# A nanobody against a Bacillus response regulator

The target is a response regulator transcription factor from an unclassified Bacillus, possibly a single domain of it.

Target sequence: MSKILLVDDEERMLQLLKLYLHPHGFHCYSVNSGTKAIQYLKKHAVEPVLMDVMMPEKNGWETVKEIRTFSNVPIVMLTARDQFPDIISSVENGANGHLTKPINEEQLLFHIENLIEDGHNICQMNYI

Starting nanobody, numbered sequentially along its chain: EVQLVESGGGLVQAGGSLRLSCVASGITISDAIMAWYRQPPGNERDWVATILGELLKYADSVKGRFTVSRDNAKNTLYLQMNSLEPEDTATYYCWDLENDIWGQGTLVTVSS

Predicted structure:
């Protein structure tokens, strides 16, 4: 099973993502804060991370920026439609892509499959 | 402690029907993400169906033939299996996804 880290302070969002992903062979691990996500990634390998933007204390942008000090793990941001300009912010903070809420299962799976492939290529380039 | 106990498995002829039960303790199933999985002989566990509140999802291979339901008063999850085929032969498990707790499984054998 491929391992995915889900990061969102809303339990219902974590449940929905698990419902979408577990039937397709993904083993979902979840945390409810950016700080816990950072702690988890320092000890465990996953591919990819799904990261909510709007979290209390440490938002998703701040969390991705800190993760990039020690990891090149592929990261997809989960954003609301009204968070402009999300693409520019994601690139500046080192995210690999984003999905707009409400989350569509088919688009989620498509992005994850493409991101794993693209993230591997990006990680290989960074090592070189 | 969360415990899940499946029952209702057995031998059934192709085209027949069977209802599986999963009795839960230590959780309230109406609040949980519950799933049915099956493991065909010599193969990996395959997803069958998931229930979360009013949301129901089914694997394509069982859509229209299998129905998940629950009885909250009995804290029991059901899998109604109709129009059974030999390919449905497997050990069926219920799963509490969030606690990562599996039942012991119940064997279903579908003969031609």
């Amino acid at each position: 099973m491929s391992k995915i880290l889900l990061v969102d302070d809303e339990e219902r969002m974590l449940q929905l993502l698990k419902l979408y992903l577990h039937p397709h062979g993904f083993h979902c691990y979840s945390v409810n804060s950016g700080t816990k996500a950072i702690q988890y990634l320092k000890k465990h390998a996953v591919e990819p991370v799904l990261m909510d933007v709007m979290m209390p204390e440490k938002n998703g942008w701040e969390t991705v920026k800190e993760i990039r000090t020690f990891s090149n793990v592929p990261i997809v941001m989960l954003t609301a439609r009204d968070q402009f300009p999300d693409i520019i912010s994601s690139v500046e903070n080192g995210a690999n892509g984003h999905l707009t809420k409400p989350i569509n299962e088919e688009q989620l799976l498509f992005h994850i499959e493409n991101l794993i492939e693209d993230g591997h290529n990006i990680c290989q380039m960074n090592y070189i | 402690e969360v415990q899940l106990v499946e029952s209702g498995g057995g031998l059934v002829q192709a085209g027949g029907s069977l209802r599986l039960s999963c009795v839960a303790s230590g959780i309230t199933i109406s609040d949980a993400i519950m799933a049915w999985y099956r493991q065909p002989p010599g193969n990996e566990r395959d997803w069958v169906a998931t229930i979360l509140g009013e949301l129901l999802k089914y694997a394509d291979s069982v859509k229209g033939r299998f129905t998940v339901s629950r009885d909250n008063a009995k804290n029991t999850l059901y899998l109604q299996m109709n129009s059974l085929e030999p390919e449905d032969t497997a050990t069926y498990y219920c799963w509490d996804l969030e606690n990562d707790i599996w039942g012991q499984g119940t064997l279903v054998t579908v003969s031609s």

All structures here are computed, and each change in binding is a model's prediction for that variant, not a measurement.

## Thr50Pro + Leu55Phe + Leu97Arg + Glu98Asn

The Thr50Pro + Leu55Phe + Leu97Arg + Glu98Asn variant is predicted to underperform the starting design in binding, and the swaps are dropped. In the starting nanobody, Thr50 of CDR2 hydrogen bonds to target His22, while Leu97 of CDR3 lies against target Lys18 and His22. The variant has no reliable pose, so its contacts are unknown. Proline lacks the hydroxyl, and arginine may be repelled by Lys18, but neither effect is isolated.

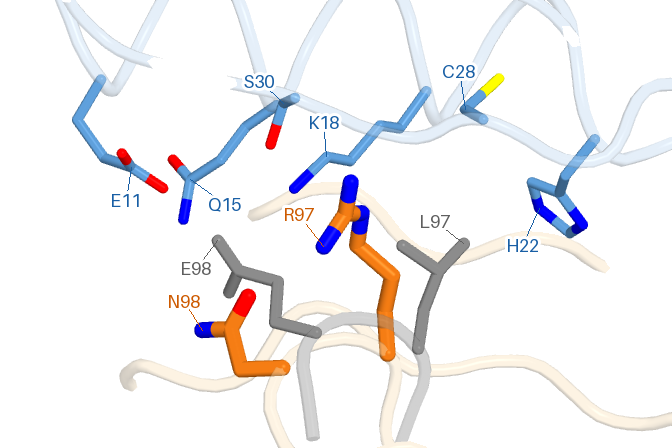
Leu97Arg and Glu98Asn near target Glu11, Gln15, Lys18 and His22, with the variant laid onto the earlier pose (old side chains gray, new ones orange, target residues blue). Dashes in these pictures mark polar contacts in a single prediction; only those that persist from model to model count as bonds in the text.

## Leu55Lys

Leu55Lys, placed in the starting design, shifts predicted binding favorably. The CDR2 leucine only grazes target Leu16 and Leu19, whereas lysine packs against Leu19. Its longer run of methylene groups probably reaches a surface that leucine cannot cover well. This variant becomes the best design so far.

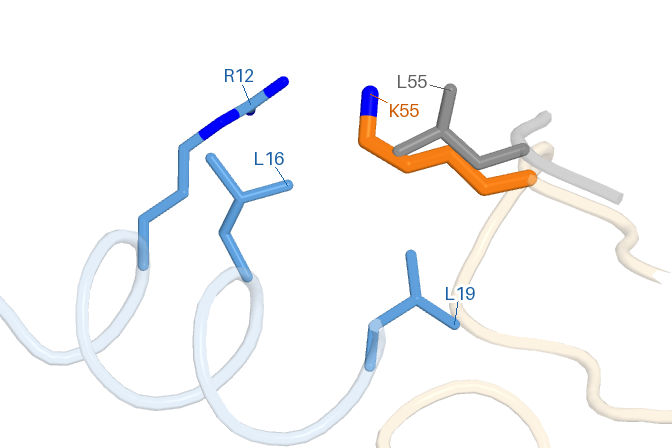
Leu55Lys with target Arg12, Leu16 and Leu19.

## Thr50Ile + Leu97Val

Think of Thr50Ile + Leu97Val as a major downgrade to predicted binding. The model cannot place this variant with confidence, and it is discarded. Isoleucine cannot make the binder's hydrogen bond from position 50 to target His22, and valine may be too short to cover target Lys18 and His22. Either could account for the loss.

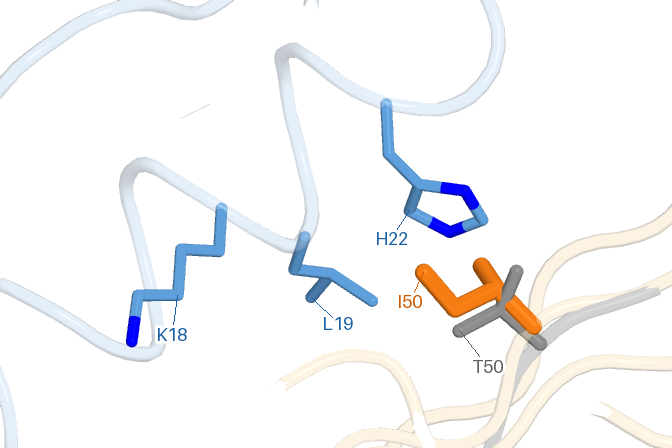
Thr50Ile near target Lys18, Leu19 and His22, with the variant superimposed on the earlier pose.

## Asp31Phe + Ile33Arg + Thr50Arg + Leu97Ile

Once Asp31Phe + Ile33Arg + Thr50Arg + Leu97Ile is in the sequence, affinity is expected to be far lower. In the binder's CDR1, Asp31 only brushes target Gln15, but Ile33 rests on Gln15 and Lys18. Arginines at 33 and 50 bring bulk and positive charge to closely packed sites near that lysine, a plausible cause. No dependable pose emerges, and the set is rejected.

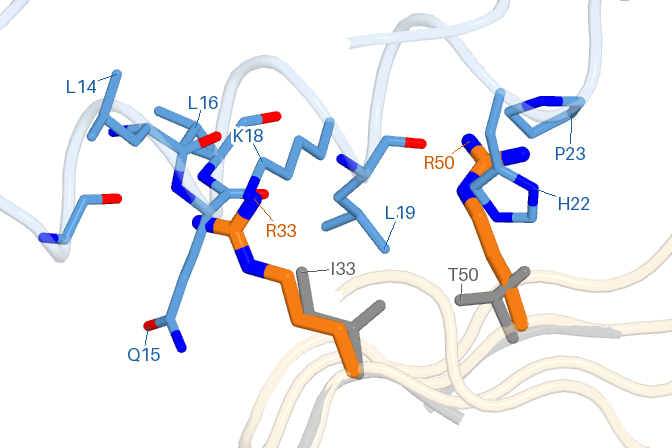
Thr50Arg and Ile33Arg near target Gln15, Lys18, Leu19 and His22, with the variant laid onto the earlier pose.

## Ile33Val

The calculations indicate that Ile33Val strongly disfavors complex formation. Valine is just one carbon smaller than isoleucine, yet the swap alone leaves no trustworthy pose. The binder apparently needs that extra reach to pack against target Gln15 and Lys18, and Ile33 stays.

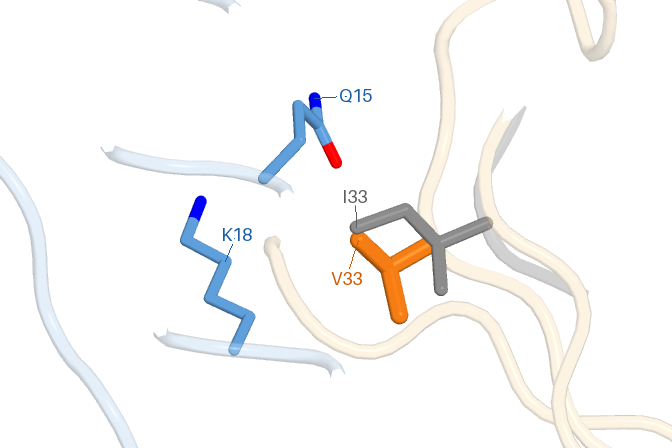
Ile33Val with target Gln15 and Lys18.

## Glu98Trp

For Glu98Trp, the computed result is a large loss of binding relative to the best design so far. In that design, binder Glu98 hydrogen bonds to target Gln15 and forms a salt bridge with Lys18, although it also lies near the like-charged Glu11. Tryptophan gives no credible pose and is not kept. Losing the carboxylate, adding a bulky ring, or both seem to cost more than removing the repulsion saves.

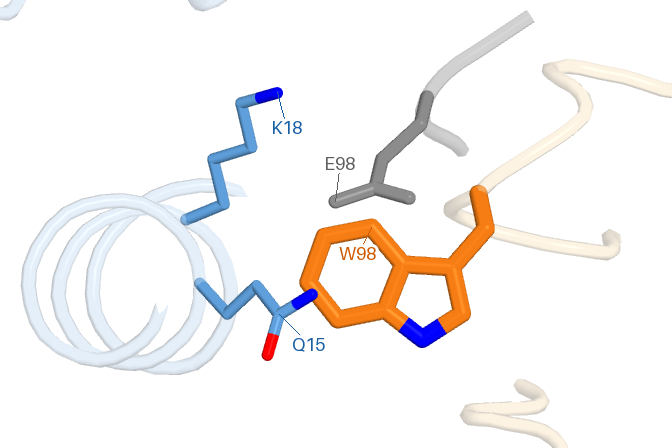
Glu98Trp with target Gln15 and Lys18.

## Ile33Val + Leu52Glu + Leu97Ile + Glu98Leu

The Ile33Val + Leu52Glu + Leu97Ile + Glu98Leu variant falls far short of the best design so far in predicted binding. Leu52 in CDR2 packs against target Gln15 and Leu19, a partly greasy site where glutamate may fit poorly, and leucine at binder position 98 cannot form a salt bridge. Ile33Val is damaging by itself, however, so this uncertainly docked variant says little about the other swaps. None is retained.

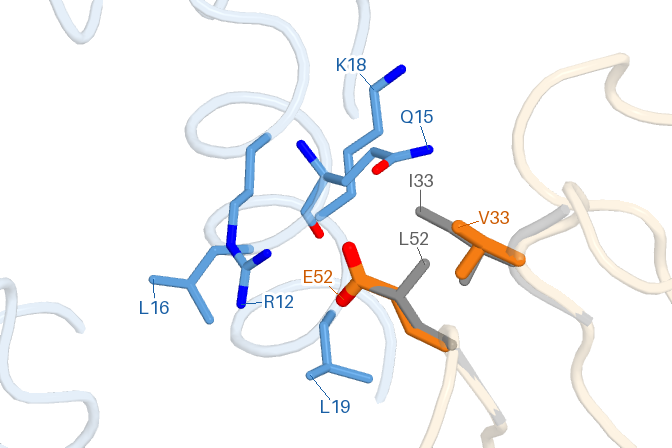
Leu52Glu and Ile33Val near target Gln15, Leu16, Lys18 and Leu19, with the variant overlaid on the earlier pose.

## Leu97Ile + Glu98Asp

Placed in the best design so far, Leu97Ile + Glu98Asp shifts predicted binding strongly for the better, and both swaps are carried forward. Their partners on the target are unchanged: Ile97 lies against Lys18 and His22, while Asp98 keeps the Gln15 hydrogen bond, the Lys18 salt bridge and the proximity to Glu11. Elsewhere, binder Ile33 gains packing with target Leu19, and framework Trp47 with His22. The reshaped CDR3 may let the whole nanobody sit more closely, though the credit cannot be divided between the swaps.

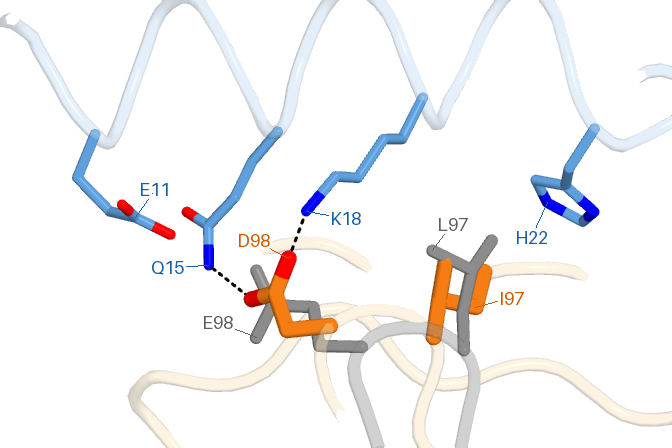
Glu98Asp and Leu97Ile with target Glu11, Gln15, Lys18 and His22.

## Ala35Gly + Asp100Thr

Ala35Gly + Asp100Thr amounts to a steep downgrade in modelled binding, with no convincing pose, and is set aside. Binder Ala35 in CDR1 and Asp100 in CDR3 make only glancing contact with target His22 and His27, respectively. Such faint contacts do not explain the loss, although glycine might loosen the binder's backbone.

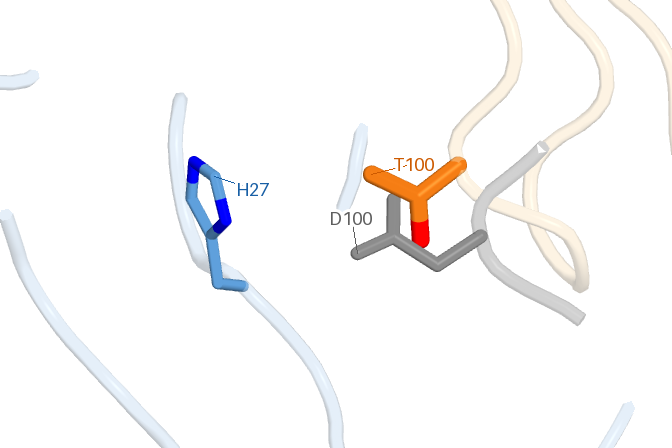
Asp100Thr with target His27.

## Ile33Val + Leu52Glu + Lys57Ala + Asp98Leu

With Ile33Val + Leu52Glu + Lys57Ala + Asp98Leu in place, predicted affinity is much lower. Lys57 in CDR2 lays its chain on target Leu19 and pairs its charge with Glu105. This variant gives up that salt bridge and the one from binder Asp98 to target Lys18, besides shortening residue 33. It cannot be docked reliably and is dropped.

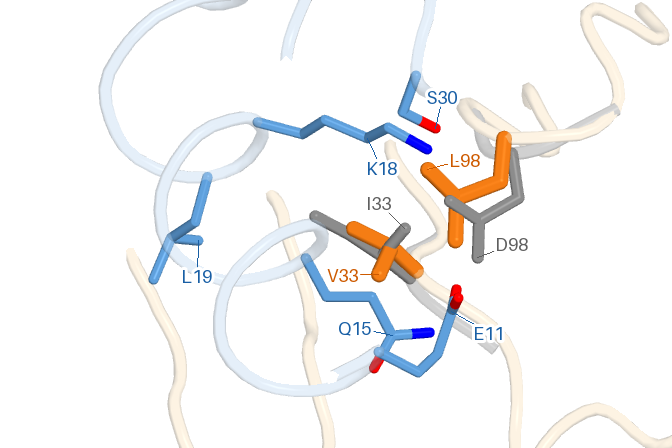
Asp98Leu and Ile33Val near target Glu11, Gln15, Lys18 and Leu19, with the variant laid onto the earlier pose.

## Ile33Ala + Leu52Glu + Lys55Leu + Asp98Tyr

By calculation, Ile33Ala + Leu52Glu + Lys55Leu + Asp98Tyr heavily disfavors the complex. Alanine cuts back the binder side chain that spans target Gln15, Lys18 and Leu19. Leucine at 55 undoes an earlier gain, and tyrosine at 98 removes the charge facing Lys18. These liabilities probably add up, but no firm pose is available to show it, and the variant is abandoned.

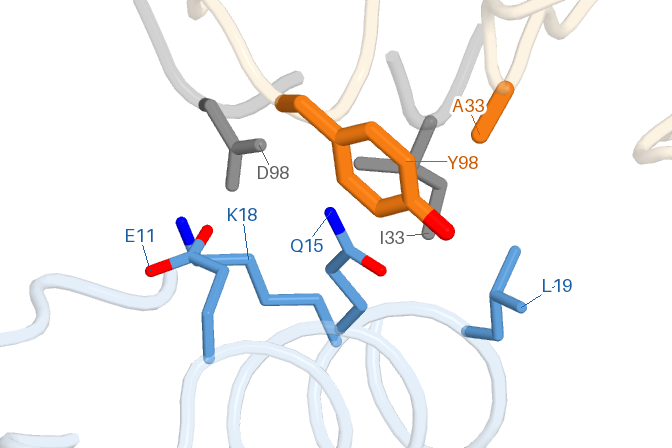
Asp98Tyr and Ile33Ala with target Glu11, Gln15, Lys18 and Leu19.

## Thr50Ser

For Thr50Ser, the predicted result is near parity in binding with the best design so far, which keeps its threonine. Serine preserves the hydrogen bond to target His22 but loses the packing against Leu19 and His22. This suggests that the hydroxyl is the useful part of binder residue 50 and that the methyl group is dispensable.

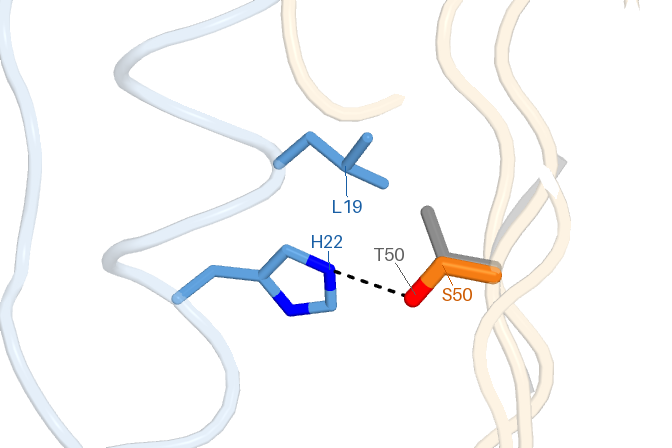
Thr50Ser with target Leu19 and His22.

## Ile33Val + Lys55Arg

In modelled binding, Ile33Val + Lys55Arg underperforms the best design so far and is not adopted. Binder Arg55 packs against target Leu16 and Leu19, as the lysine now does. Val33 still touches target Gln15 but loses Lys18 and Leu19. The shorter side chain is the likelier cause, in keeping with its effect as a single swap.

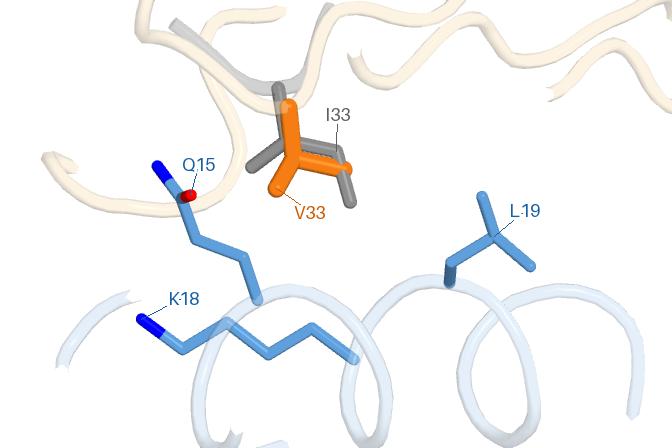
Ile33Val with target Gln15, Lys18 and Leu19.

## Ile33Leu + Lys55Gly + Ile97Asp + Asp100Thr

Adding Ile33Leu + Lys55Gly + Ile97Asp + Asp100Thr shifts predicted binding unfavorably, and the set is discarded. Binder Asp97 trades packing on target Lys18 and His22 for a hydrogen bond to His27, which Thr100 only grazes. Gly55 hardly reaches target Leu19, and Leu33 moves from Gln15 and Leu19 toward His22, keeping Lys18.

The binder appears to shift as a whole. Its Leu52 gains contact with target Lys18, and its Lys57 with Pro23. However, Asp31 loses a backbone hydrogen bond to target Gln15, Tyr37 loses one to the backbone of His22, and Trp47 comes off His22. The new contacts seem not to repay those lost.

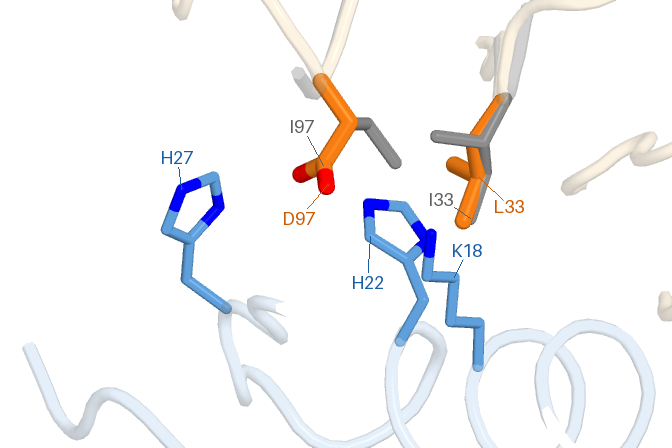
Ile33Leu and Ile97Asp with target Lys18, His22 and His27, with the old binder laid onto the new pose.

## Lys57Thr + Asp98Asn

Lys57Thr + Asp98Asn counts as a severe downgrade to expected binding, leaving no secure pose, and is rejected. Both swaps stay polar but neutralize a salt bridge, from binder 57 to target Glu105 and from binder 98 to target Lys18. Polarity alone seems insufficient at one or both sites, although threonine may also be too short to cover target Leu19.

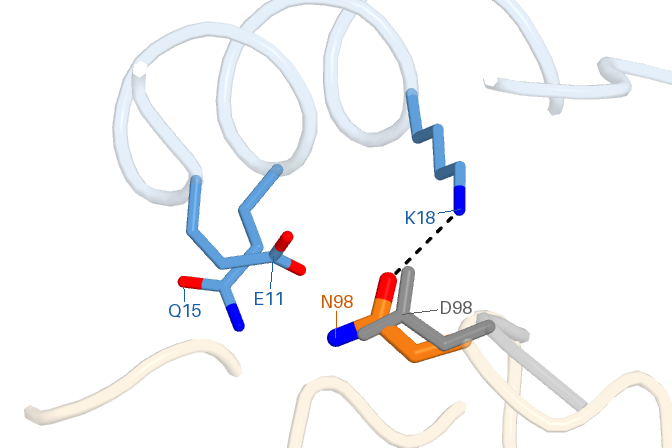
Asp98Asn with target Glu11, Gln15 and Lys18.

## Ile33Leu + Met34Leu + Thr50Ser + Lys55Met

Once Ile33Leu + Met34Leu + Thr50Ser + Lys55Met is in the sequence, predicted affinity is higher, making this the best design so far. Binder Leu33 keeps the contacts with target Gln15, Lys18 and Leu19, and Ser50 keeps the hydrogen bond to His22. CDR1 residue 34 has no steady target contact before or after. Met55 covers target Leu16 and Leu19 with a long, uncharged chain that may suit them better than lysine. Thr50Ser is about neutral alone, so the gain probably involves the other swaps, but the contacts do not single one out.

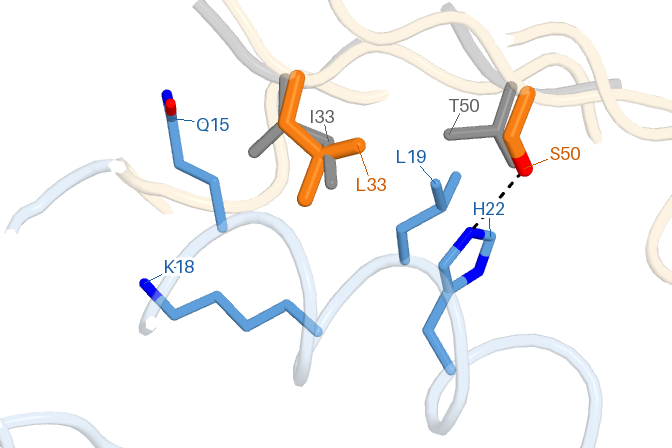
Ile33Leu and Thr50Ser with target Gln15, Lys18, Leu19 and His22.

## Ser50Val + Leu52Ser + Lys57Leu + Asp98Asn

The calculations indicate that Ser50Val + Leu52Ser + Lys57Leu + Asp98Asn sharply disfavors complex formation. The binder gives up the hydroxyl facing target His22, the leucine covering Gln15 and Leu19, and the charges paired with Glu105 and Lys18. With no reliable pose, these losses cannot be weighed separately, and the swaps are dropped.

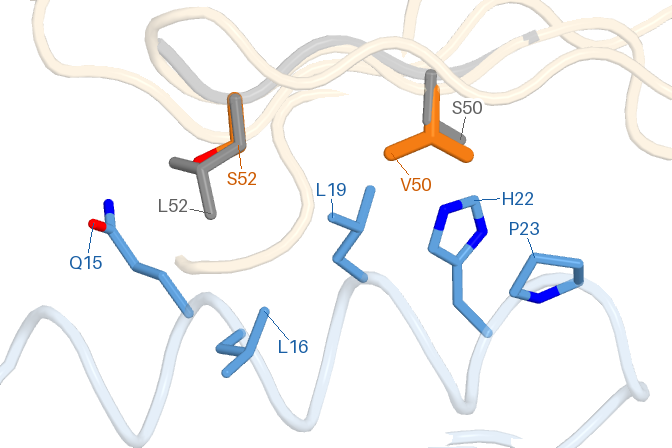
Leu52Ser and Ser50Val near target Gln15, Leu19 and His22, with the variant superimposed on the earlier pose.

## The final design

The best design overall carries Ile33Leu + Met34Leu + Thr50Ser + Leu55Met + Leu97Ile + Glu98Asp. It is predicted to bind far better than the starting nanobody, with moderate confidence in the modelled interface.

Final sequence: EVQLVESGGGLVQAGGSLRLSCVASGITISDALLAWYRQPPGNERDWVASILGEMLKYADSVKGRFTVSRDNAKNTLYLQMNSLEPEDTATYYCWDIDNDIWGQGTLVTVSS

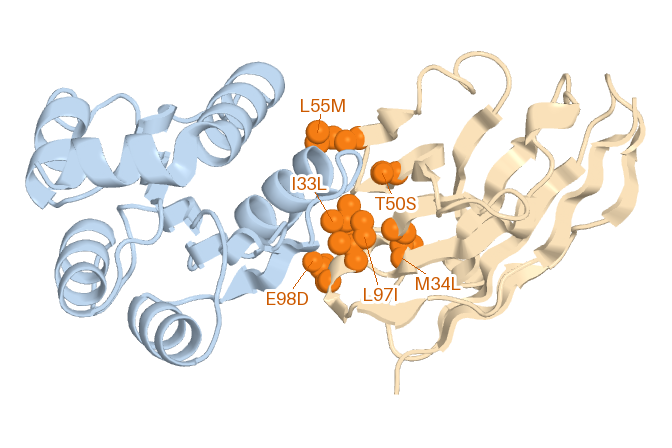
The whole final complex, with the target pale blue, the binder pale orange and side chains that differ from the start as orange spheres.

## What this target wants from a binder

The predictions favor a binder that covers the target's helical surface from Gln15 to His22 and pairs charges with Lys18 and Glu105. Target His22 is enclosed by binder Tyr37, Trp47, Trp95 and Ile97, with hydrogen bonds from Tyr37 and a small hydroxyl residue, serine or threonine, at position 50. The three aromatics are never swapped, so their importance rests on contacts alone.

Around target Leu19, the favored side chains are nonpolar and long enough to make contact: isoleucine or leucine at binder position 33, leucine at 52, and a flexible chain such as methionine, or the hydrocarbon stem of lysine, at 55. The favored charges are lysine at binder position 57 and an acid at 98, where aspartate alongside Ile97 does best despite the nearby target Glu11.

The clearest things to avoid in the binder are shortening residue 33 and replacing the acid at 98 with a bulky neutral ring. Removing the hydroxyl at 50, placing polar residues at 52, charging 97, neutralizing 57 and combining Ala35Gly with Asp100Thr also accompany predicted losses, though only in variants with more than one swap.